The binder covers a patch of β-strands and neighboring loops, where acidic and hydrophobic side chains lie close together, on an EfeO-type cupredoxin-like domain-containing protein from Nocardioides.

Target sequence, possibly one domain of the protein: MALICLVGAALSACGTDDGSDGGSDGDQGSEEPVVVQITFEDGEVEPNGDRIEVGAGQPIDFEITADEPGAIHIHSDPEEEITYEAGTRTFEIEIARPGVVEVESHNLDQVIVQLEVK

Starting binder, a nanobody: QVQLVESGGGLVQAGGSLRLSCAASGSNFEKYDMGWYRQAPGKERELVAAISLAGGIKYYADSVKGRFTISRDNAKNTVYLQMNSLKPEDTAVYYCAAIDPDTLEKYWGQGTQVTVSS

Predicted starting complex, target first:
């Protein structure tokens, strides 16, 4: 169970709000991004199918380290693709709509992670 | 094939702002990742910011995070770079690039000069 949402009783007040369904866009008490570290090396990718929970609208950072250029495909709505180069780059992502979103390597035709957006 | 024309460069004092635009024609703009690169005299071209096909994934170089914002308007076939809190070290020719995620081919504009005086 997460430790105390920090300063203020904002979490307590959020428990009484029935107006918002499907999460909150940037209004969450936690503003820290979920960091997903992705490594492409020698024709392999890690993670390979891991499931990660995120909040709807919660910032996500994909820290991609690769030995050659490539692309990832994100099965969000709308669908997304972004390219990367050799080296390390951190991409900023938000997914507003709850559901399971697969993130896969375009080059390897493999699922890297499944984002459970709640 | 896509053709790119940058605009919005110029001379600005340190602390000032500029907005670069990149108008695309010829091809299906929405199928490309878009990026802004820059090249200062005597330095290699470096990626400054990138944005995914649908606009939901973004990258920023560490040197510009919090100061630059990339966006795209697929209805207008245009990508933008809002540059705030400009520093002399931001002086460079800025290039718009379109990257095909399927082939990893890059298509370049001719560049626009940004000069930041102290």
């Amino acid at each position: 169970m997460a430790l105390i949402c920090l300063v203020g009783a904002a979490l307590s007040a959020c428990g009484t709000d029935d107006g918002s369904d499907g999460g909150s866009d940037g209004d969450q008490g936690s503003e820290e991004p979920v960091v997903v570290q992705i490594t492409f090396e020698d024709g392999e990718v890690e993670p390979n199918g891991d499931r990660i929970e995120v909040g709807a609208g919660q910032p996500i950072d994909f820290e991609i380290t690769a030995d050659e250029p490539g692309a990832i495909h994100i099965h969000s709505d709308p669908e997304e693709e972004i390219t990367y180069e050799a080296g390390t780059r951190t991409f900023e992502i938000e997914i507003a709509r709850p559901g399971v979103v697969e993130v896969e390597s375009h080059n390897l035709d493999q699922v890297i992670v499944q984002l459970e957006v709640k | 094939q896509v053709q790119l024309v940058e605009s919005g460069g110029g001379l600005v004092q340190a602390g000032g702002s500029l907005r670069l635009s990149c108008a695309a024609s010829g091809s299906n703009f929405e199928k490309y990742d878009m990026g802004w690169y820059r090249q200062a005299p005597g330095k290699e071209r470096e990626l400054v910011a990138a944005i995914s096909l649908a606009g939901g994934i973004k990258y920023y170089a560490d040197s510009v995070k919090g100061r630059f914002t990339i966006s795209r308007d697929n209805a207008k076939n245009t990508v933008y770079l809002q540059m705030n809190s400009l520093k002399p070290e931001d002086t460079a020719v800025y290039y718009c690039a379109a990257i095909d995620p399927d082939t990893l081919e890059k298509y370049w504009g001719q560049g626009t000069q940004v000069t930041v005086s102290s």

Residues are numbered sequentially along each chain, not by an antibody scheme. All structures and shifts in binding described here come from computation, and no experiment has checked them. Each design is compared with the reference, the best binder so far, which at first is the starting sequence.

Problem. What does Gly56→Arg do in the binder's CDR2 loop?

Solution. It is predicted to diminish binding. Arginine keeps glycine's backbone hydrogen bond to target Glu80, packs against Pro78 and Glu80, and bonds to the backbone of Asp77. However, binder Ser52 loses contact with target Ile82, and binder Leu53 loses its backbone pairing with target Glu81. The added bulk may displace the loop.

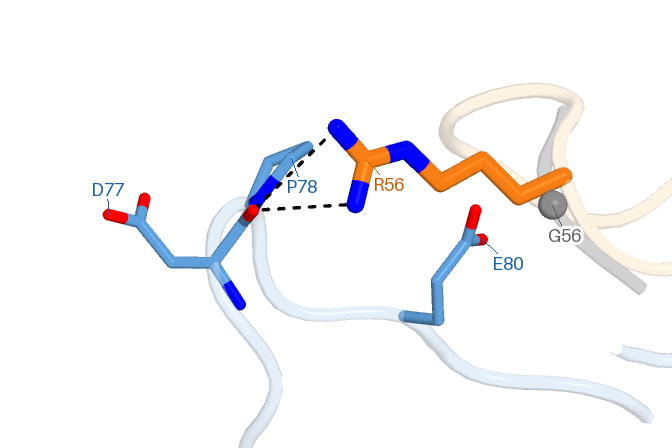
Gly56→Arg beside target Asp77, Pro78 and Glu80, with the old side chain gray, the new one orange and target residues blue. Each close-up shows one of several predicted models, with close polar atoms joined by dashes; the description keeps to bonds found in a majority of the models.

Problem. How does Ile57→Phe, also in CDR2, fare?

Solution. The modelled interface deteriorates. Isoleucine sits among target Ile74, Glu80, Ile82, Phe91 and Ile93, a mostly hydrophobic pocket. Phenylalanine keeps these neighbors and reaches Phe62, but the same Ser52 and Leu53 contacts disappear, suggesting that the rigid ring fits at the loop's expense.

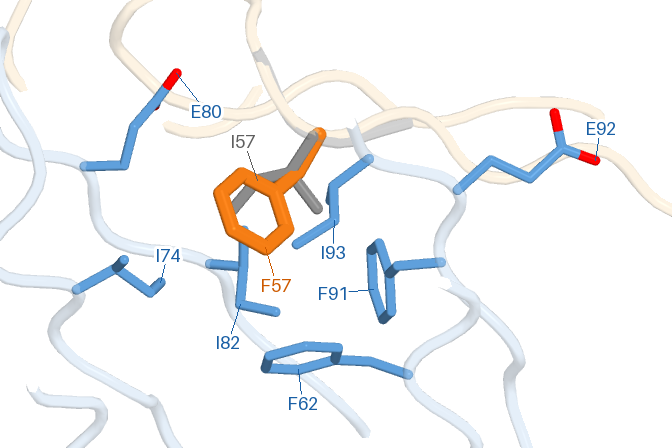
Ile57→Phe among target Phe62, Ile74, Ile82, Phe91 and Ile93.

Problem. What follows from Lys58→Leu in CDR2?

Solution. Predicted binding is about the same, so the reference stays. Both residues pair with target Glu92 backbone to backbone, and the positive charge appears dispensable here.

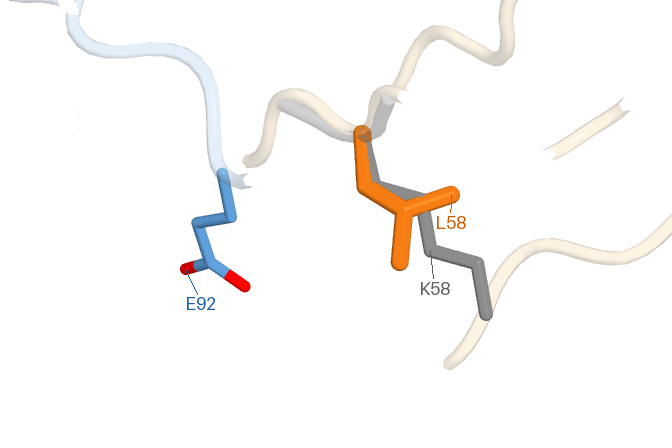
Lys58→Leu next to target Glu92.

Problem. What is the effect of Tyr59→Arg at the end of CDR2?

Solution. Predicted binding diminishes sharply. Tyrosine packs against target Arg89 and Phe91, whereas arginine retains only Phe91, perhaps repelled by Arg89. Binder Asp33 and Ser52 also lose touch with target Ile82, and the Leu53 backbone pairing breaks.

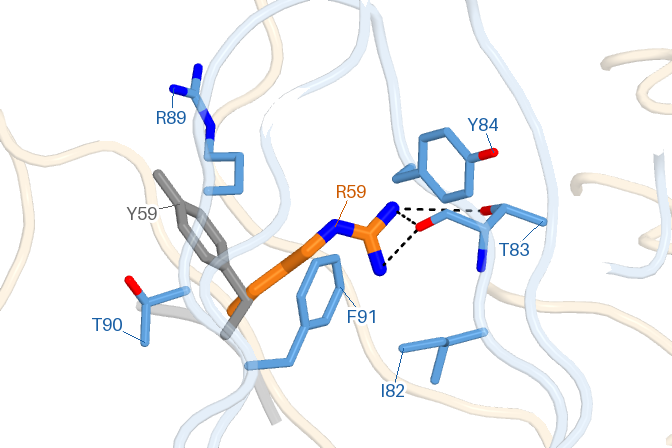
Tyr59→Arg near target Arg89, Thr90 and Phe91.

Problem. How does the interface respond to Asp102→Gly in CDR3?

Solution. In the model it holds roughly level, and the mutation is not kept. Aspartate hydrogen-bonds to target His106 but lies near the like charge of Glu81. Glycine only grazes His106, so losing a bond and relieving repulsion may cancel out.

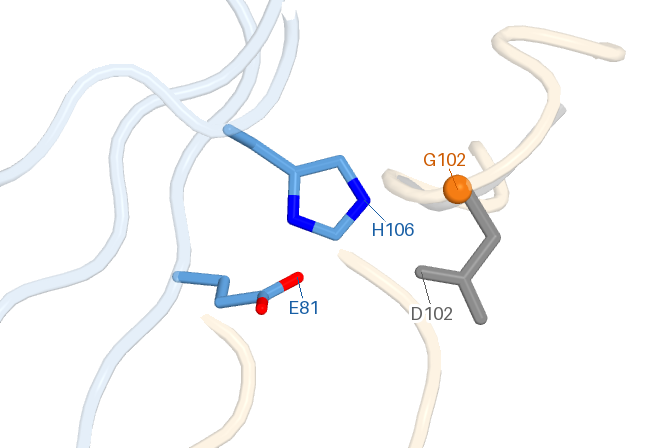
Asp102→Gly with target Glu81 and His106.

Problem. What happens with Ile51→Trp at the start of CDR2?

Solution. The modelled interface deteriorates severely. Isoleucine hardly reaches target Ile82, and with tryptophan the binder cannot be placed reliably. Contacts offer no explanation, though so large a ring might distort the base of the loop.

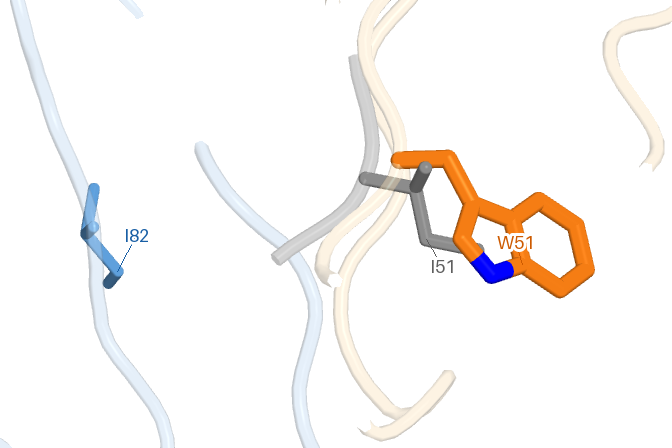
Ile51→Trp near target Ile82.

Problem. What does Asp33→Ser do in CDR1?

Solution. It is predicted to boost binding, and this design becomes the reference. Aspartate packs against target Ile82 and Thr83, bonding to both the side chain and backbone of Thr83. Serine keeps the Thr83 packing and side-chain bond. Binder Tyr37 gains a hydrogen bond to target Glu85, while binder Leu104 leaves Thr83. A small, neutral residue plausibly suits this acidic surface better.

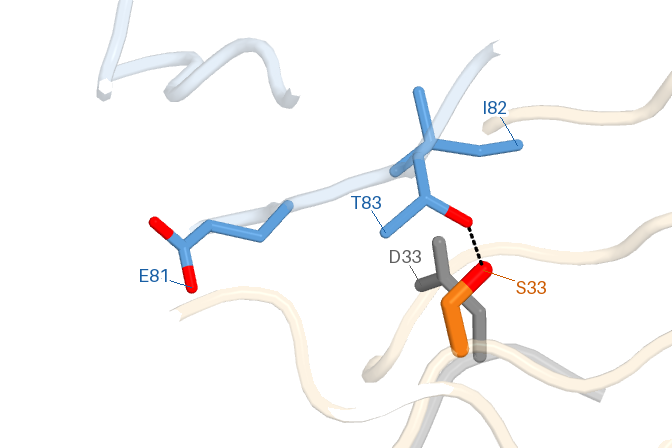
Asp33→Ser beside target Glu81, Ile82 and Thr83.

Problem. With Ser33 in place, how does Lys58→Gln fare?

Solution. Computed binding diminishes. The backbone pairing with target Glu92 survives, so the contacts leave the decline unexplained. Charge alone is an unlikely cause, since leucine was tolerated in the earlier reference.

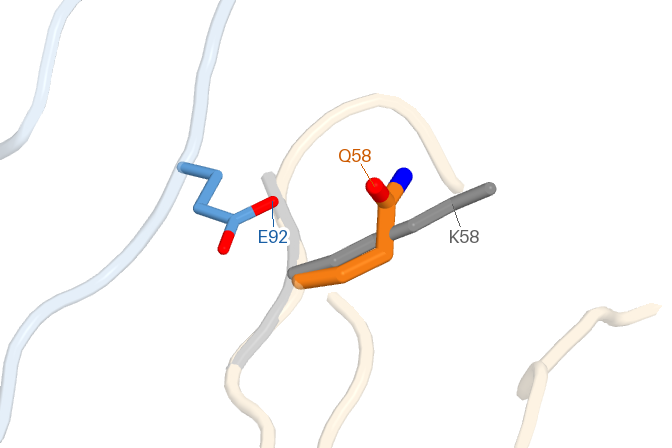
Lys58→Gln next to target Glu92.

Problem. What comes of Ile57→Tyr in CDR2?

Solution. The modelled interface deteriorates greatly. Tyrosine reaches target Phe62 but gives up Phe91. Although binder Leu53 gains a bond to target Glu80, binder Tyr37, Ser52 and Pro101 lose contacts with target Glu85, Ile82 and Thr83, respectively. The ring again seems awkward, and burying its hydroxyl may add to the cost.

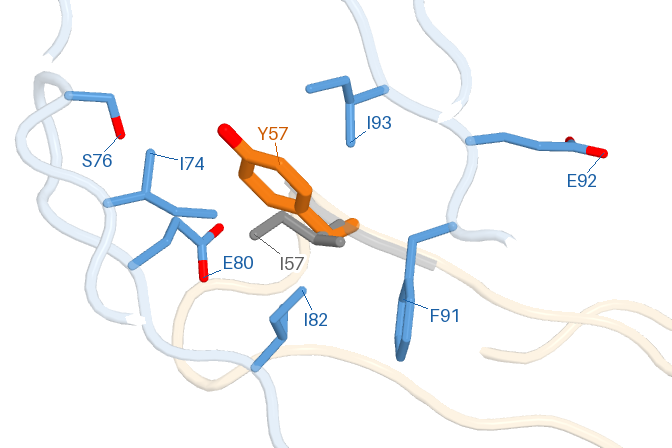
Ile57→Tyr among target Ile74, Glu80, Ile82, Phe91 and Ile93.

Problem. What does Lys58→Ala do in the same loop?

Solution. A large drop in binding is predicted. The backbone still pairs with target Glu92, but binder Ser52 loses target Ile82, and binder Asp102 moves away from target Glu81. Alanine favors strands less than lysine, leucine or glutamine, so it may support this segment poorly.

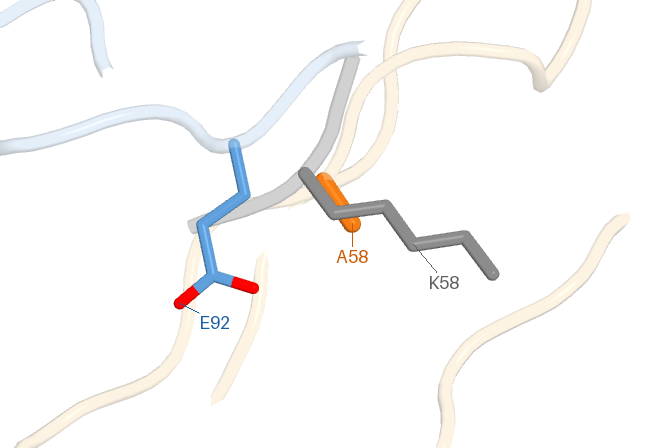
Lys58→Ala next to target Glu92.

Problem. How does Ile57→Leu compare with the reference?

Solution. The modelled interface improves, and Leu57 joins Ser33 in the new reference. Leucine trades target Glu80 for Phe62 and Glu92 while keeping Ile74, Ile82, Phe91 and Ile93. Binder Ser33 gains a bond to the backbone of target Thr83, and binder Ser52 replaces Ala54 in packing against target Glu80. Both aromatic residues also reached Phe62, so the advantage probably lies in getting there without a bulky ring.

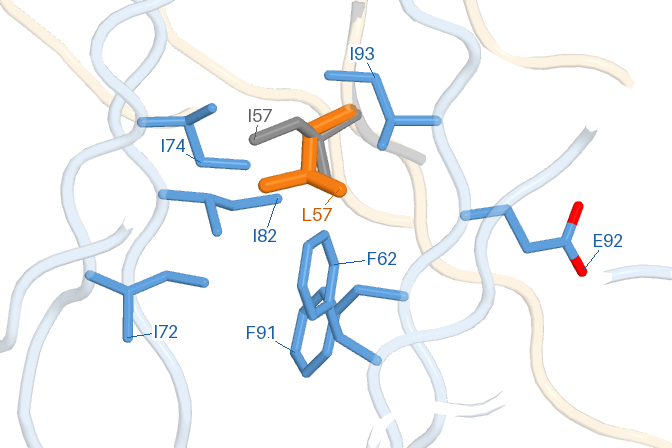
Ile57→Leu among target Phe62, Ile74, Ile82, Phe91, Glu92 and Ile93.

Problem. What is the result of Pro101→Tyr in CDR3?

Solution. Predicted binding barely moves, and proline stays. Proline rests on target Glu81 and Thr83. Tyrosine leaves Thr83, packs against Ala71, Ile72, Glu81, Ile82 and His106, and bonds to the Ile72 backbone. These gains may be offset in CDR2, where Ser52 and Ala54 lose contacts around target Pro78 and Glu80.

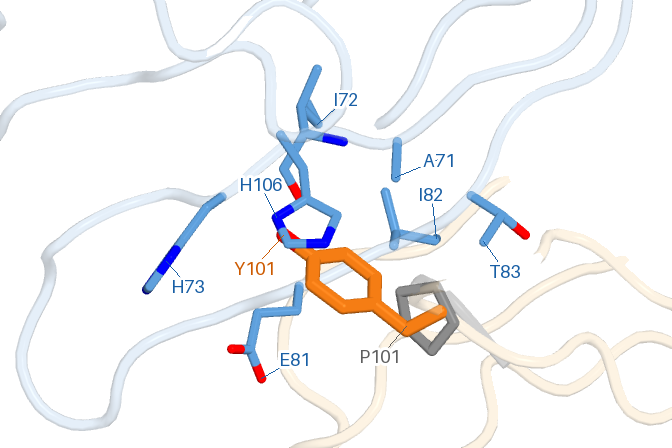
Pro101→Tyr with target Ala71, Ile72, Glu81, Ile82, Thr83 and His106.

Problem. What follows from Tyr59→Lys in CDR2?

Solution. The modelled interface deteriorates drastically, leaving no trustworthy arrangement to inspect. As with arginine, a flexible, positive side chain is probably a poor substitute for a ring lying against target Arg89 and Phe91.

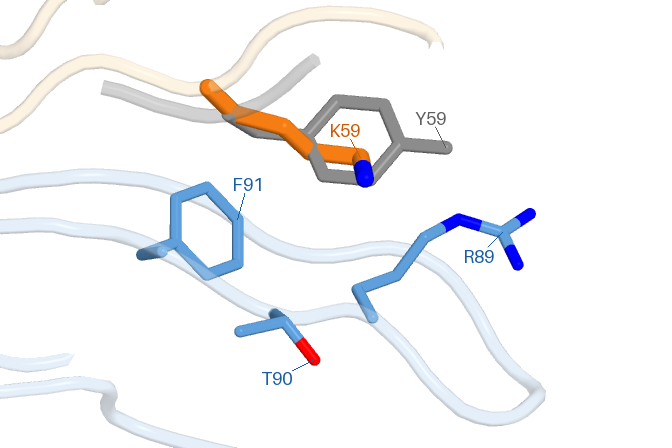
Tyr59→Lys near target Arg89, Thr90 and Phe91.

Problem. How does Ser33→Thr fare in CDR1?

Solution. It is predicted to diminish binding. Threonine keeps serine's contact with target Ile82 and side-chain bond to Thr83, but loses the Thr83 packing and backbone bond. Binder Pro101 also leaves that residue. Even an extra methyl group appears to crowd this spot.

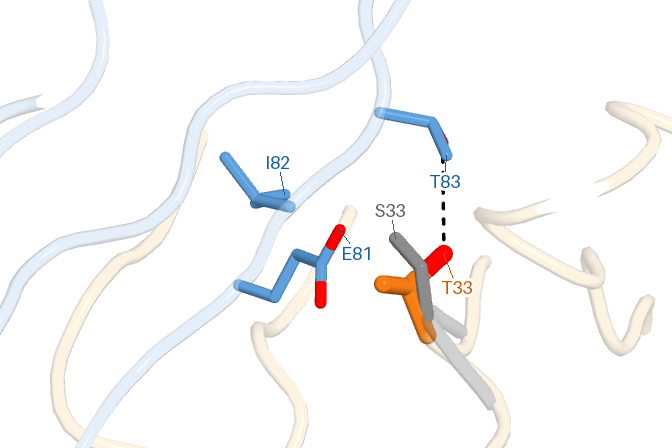
Ser33→Thr beside target Glu81, Ile82 and Thr83.

Problem. And Ser33→Lys at the same position?

Solution. Computed binding diminishes steeply. Lysine makes no lasting contact with the target, and the binder shifts. New contacts from binder Gly56 and Leu57 to target Glu94 and Glu80 come with losses at binder Tyr37, Leu47 and Ser52. The long side chain probably cannot fit where serine met target Thr83.

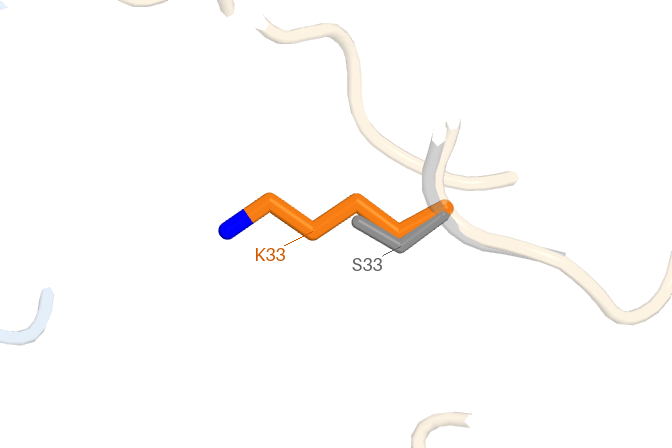
Ser33→Lys, with the old binder overlaid on the new pose.

Problem. What does Gly55→Asp do in CDR2?

Solution. The modelled interface deteriorates markedly. Glycine's backbone hydrogen bond to target Glu80 is lost, and aspartate puts a like charge beside that glutamate. Either could contribute.

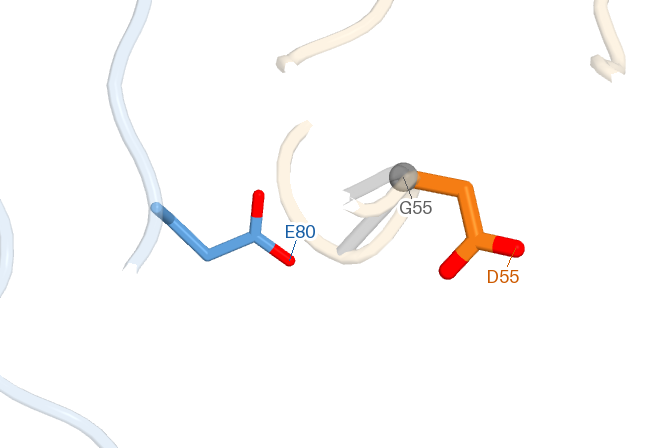
Gly55→Asp next to target Glu80.

Problem. What about the opposite charge, Gly55→Lys?

Solution. This too is predicted to diminish binding greatly. Lysine loses the bond and only brushes target Glu80, while binder Ser52 and Leu57 lose packing against target Glu80 and Glu92, respectively. Since both charges fare poorly, the turn probably depends on glycine's small size or backbone freedom.

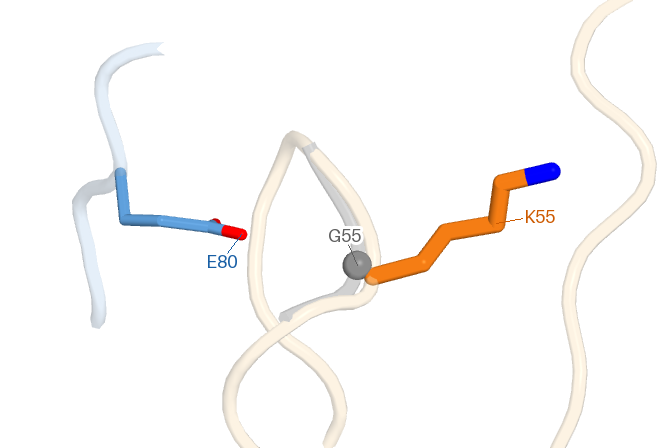
Gly55→Lys next to target Glu80.

The best design overall carries Asp33→Ser and Ile57→Leu. Its modelled interface is confidently placed and greatly improved over the start.

Final sequence: QVQLVESGGGLVQAGGSLRLSCAASGSNFEKYSMGWYRQAPGKERELVAAISLAGGLKYYADSVKGRFTISRDNAKNTVYLQMNSLKPEDTAVYYCAAIDPDTLEKYWGQGTQVTVSS

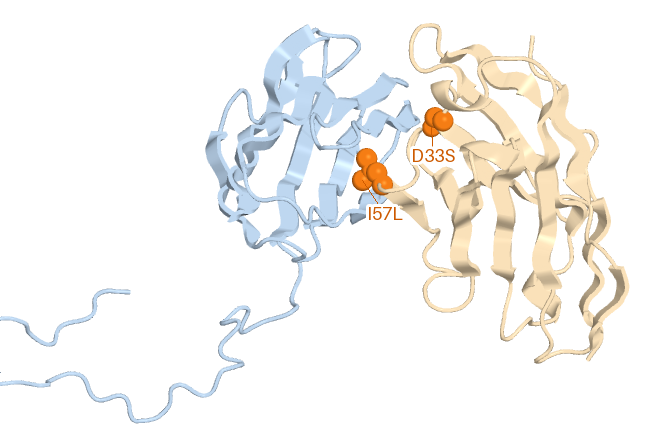
The final complex, with the target pale blue, the binder pale orange and the side chains that differ from the start as orange spheres.

The predictions favor a binder whose CDR2 carries most of the interface. Ser52 and the backbone of residues 54 to 56 hydrogen-bond to target Glu80, with glycine preferred at 55 and 56, while the backbones of Leu53 and Lys58 pair with target Glu81 and Glu92. Position 57 wants an aliphatic side chain, leucine being the best tried, for the pocket around target Phe62, Ile74, Ile82, Phe91 and Ile93. Position 59 favors tyrosine against target Arg89 and Phe91, and CDR1 position 33 favors a small, neutral serine at target Thr83. Binder Lys65 and Lys106 add modelled salt bridges to target Glu92 and Glu85, and CDR3 positions 101 and 102 tolerate the changes tried.

The same predictions argue against tryptophan at binder position 51, aromatic rings at 57, glutamine or alanine at 58, and residues larger than serine at 33. Although the target is acidic, adding positive charge at 33, 55, 56 or 59 is disfavored, and extra contacts seem to help only when CDR2 keeps its fit.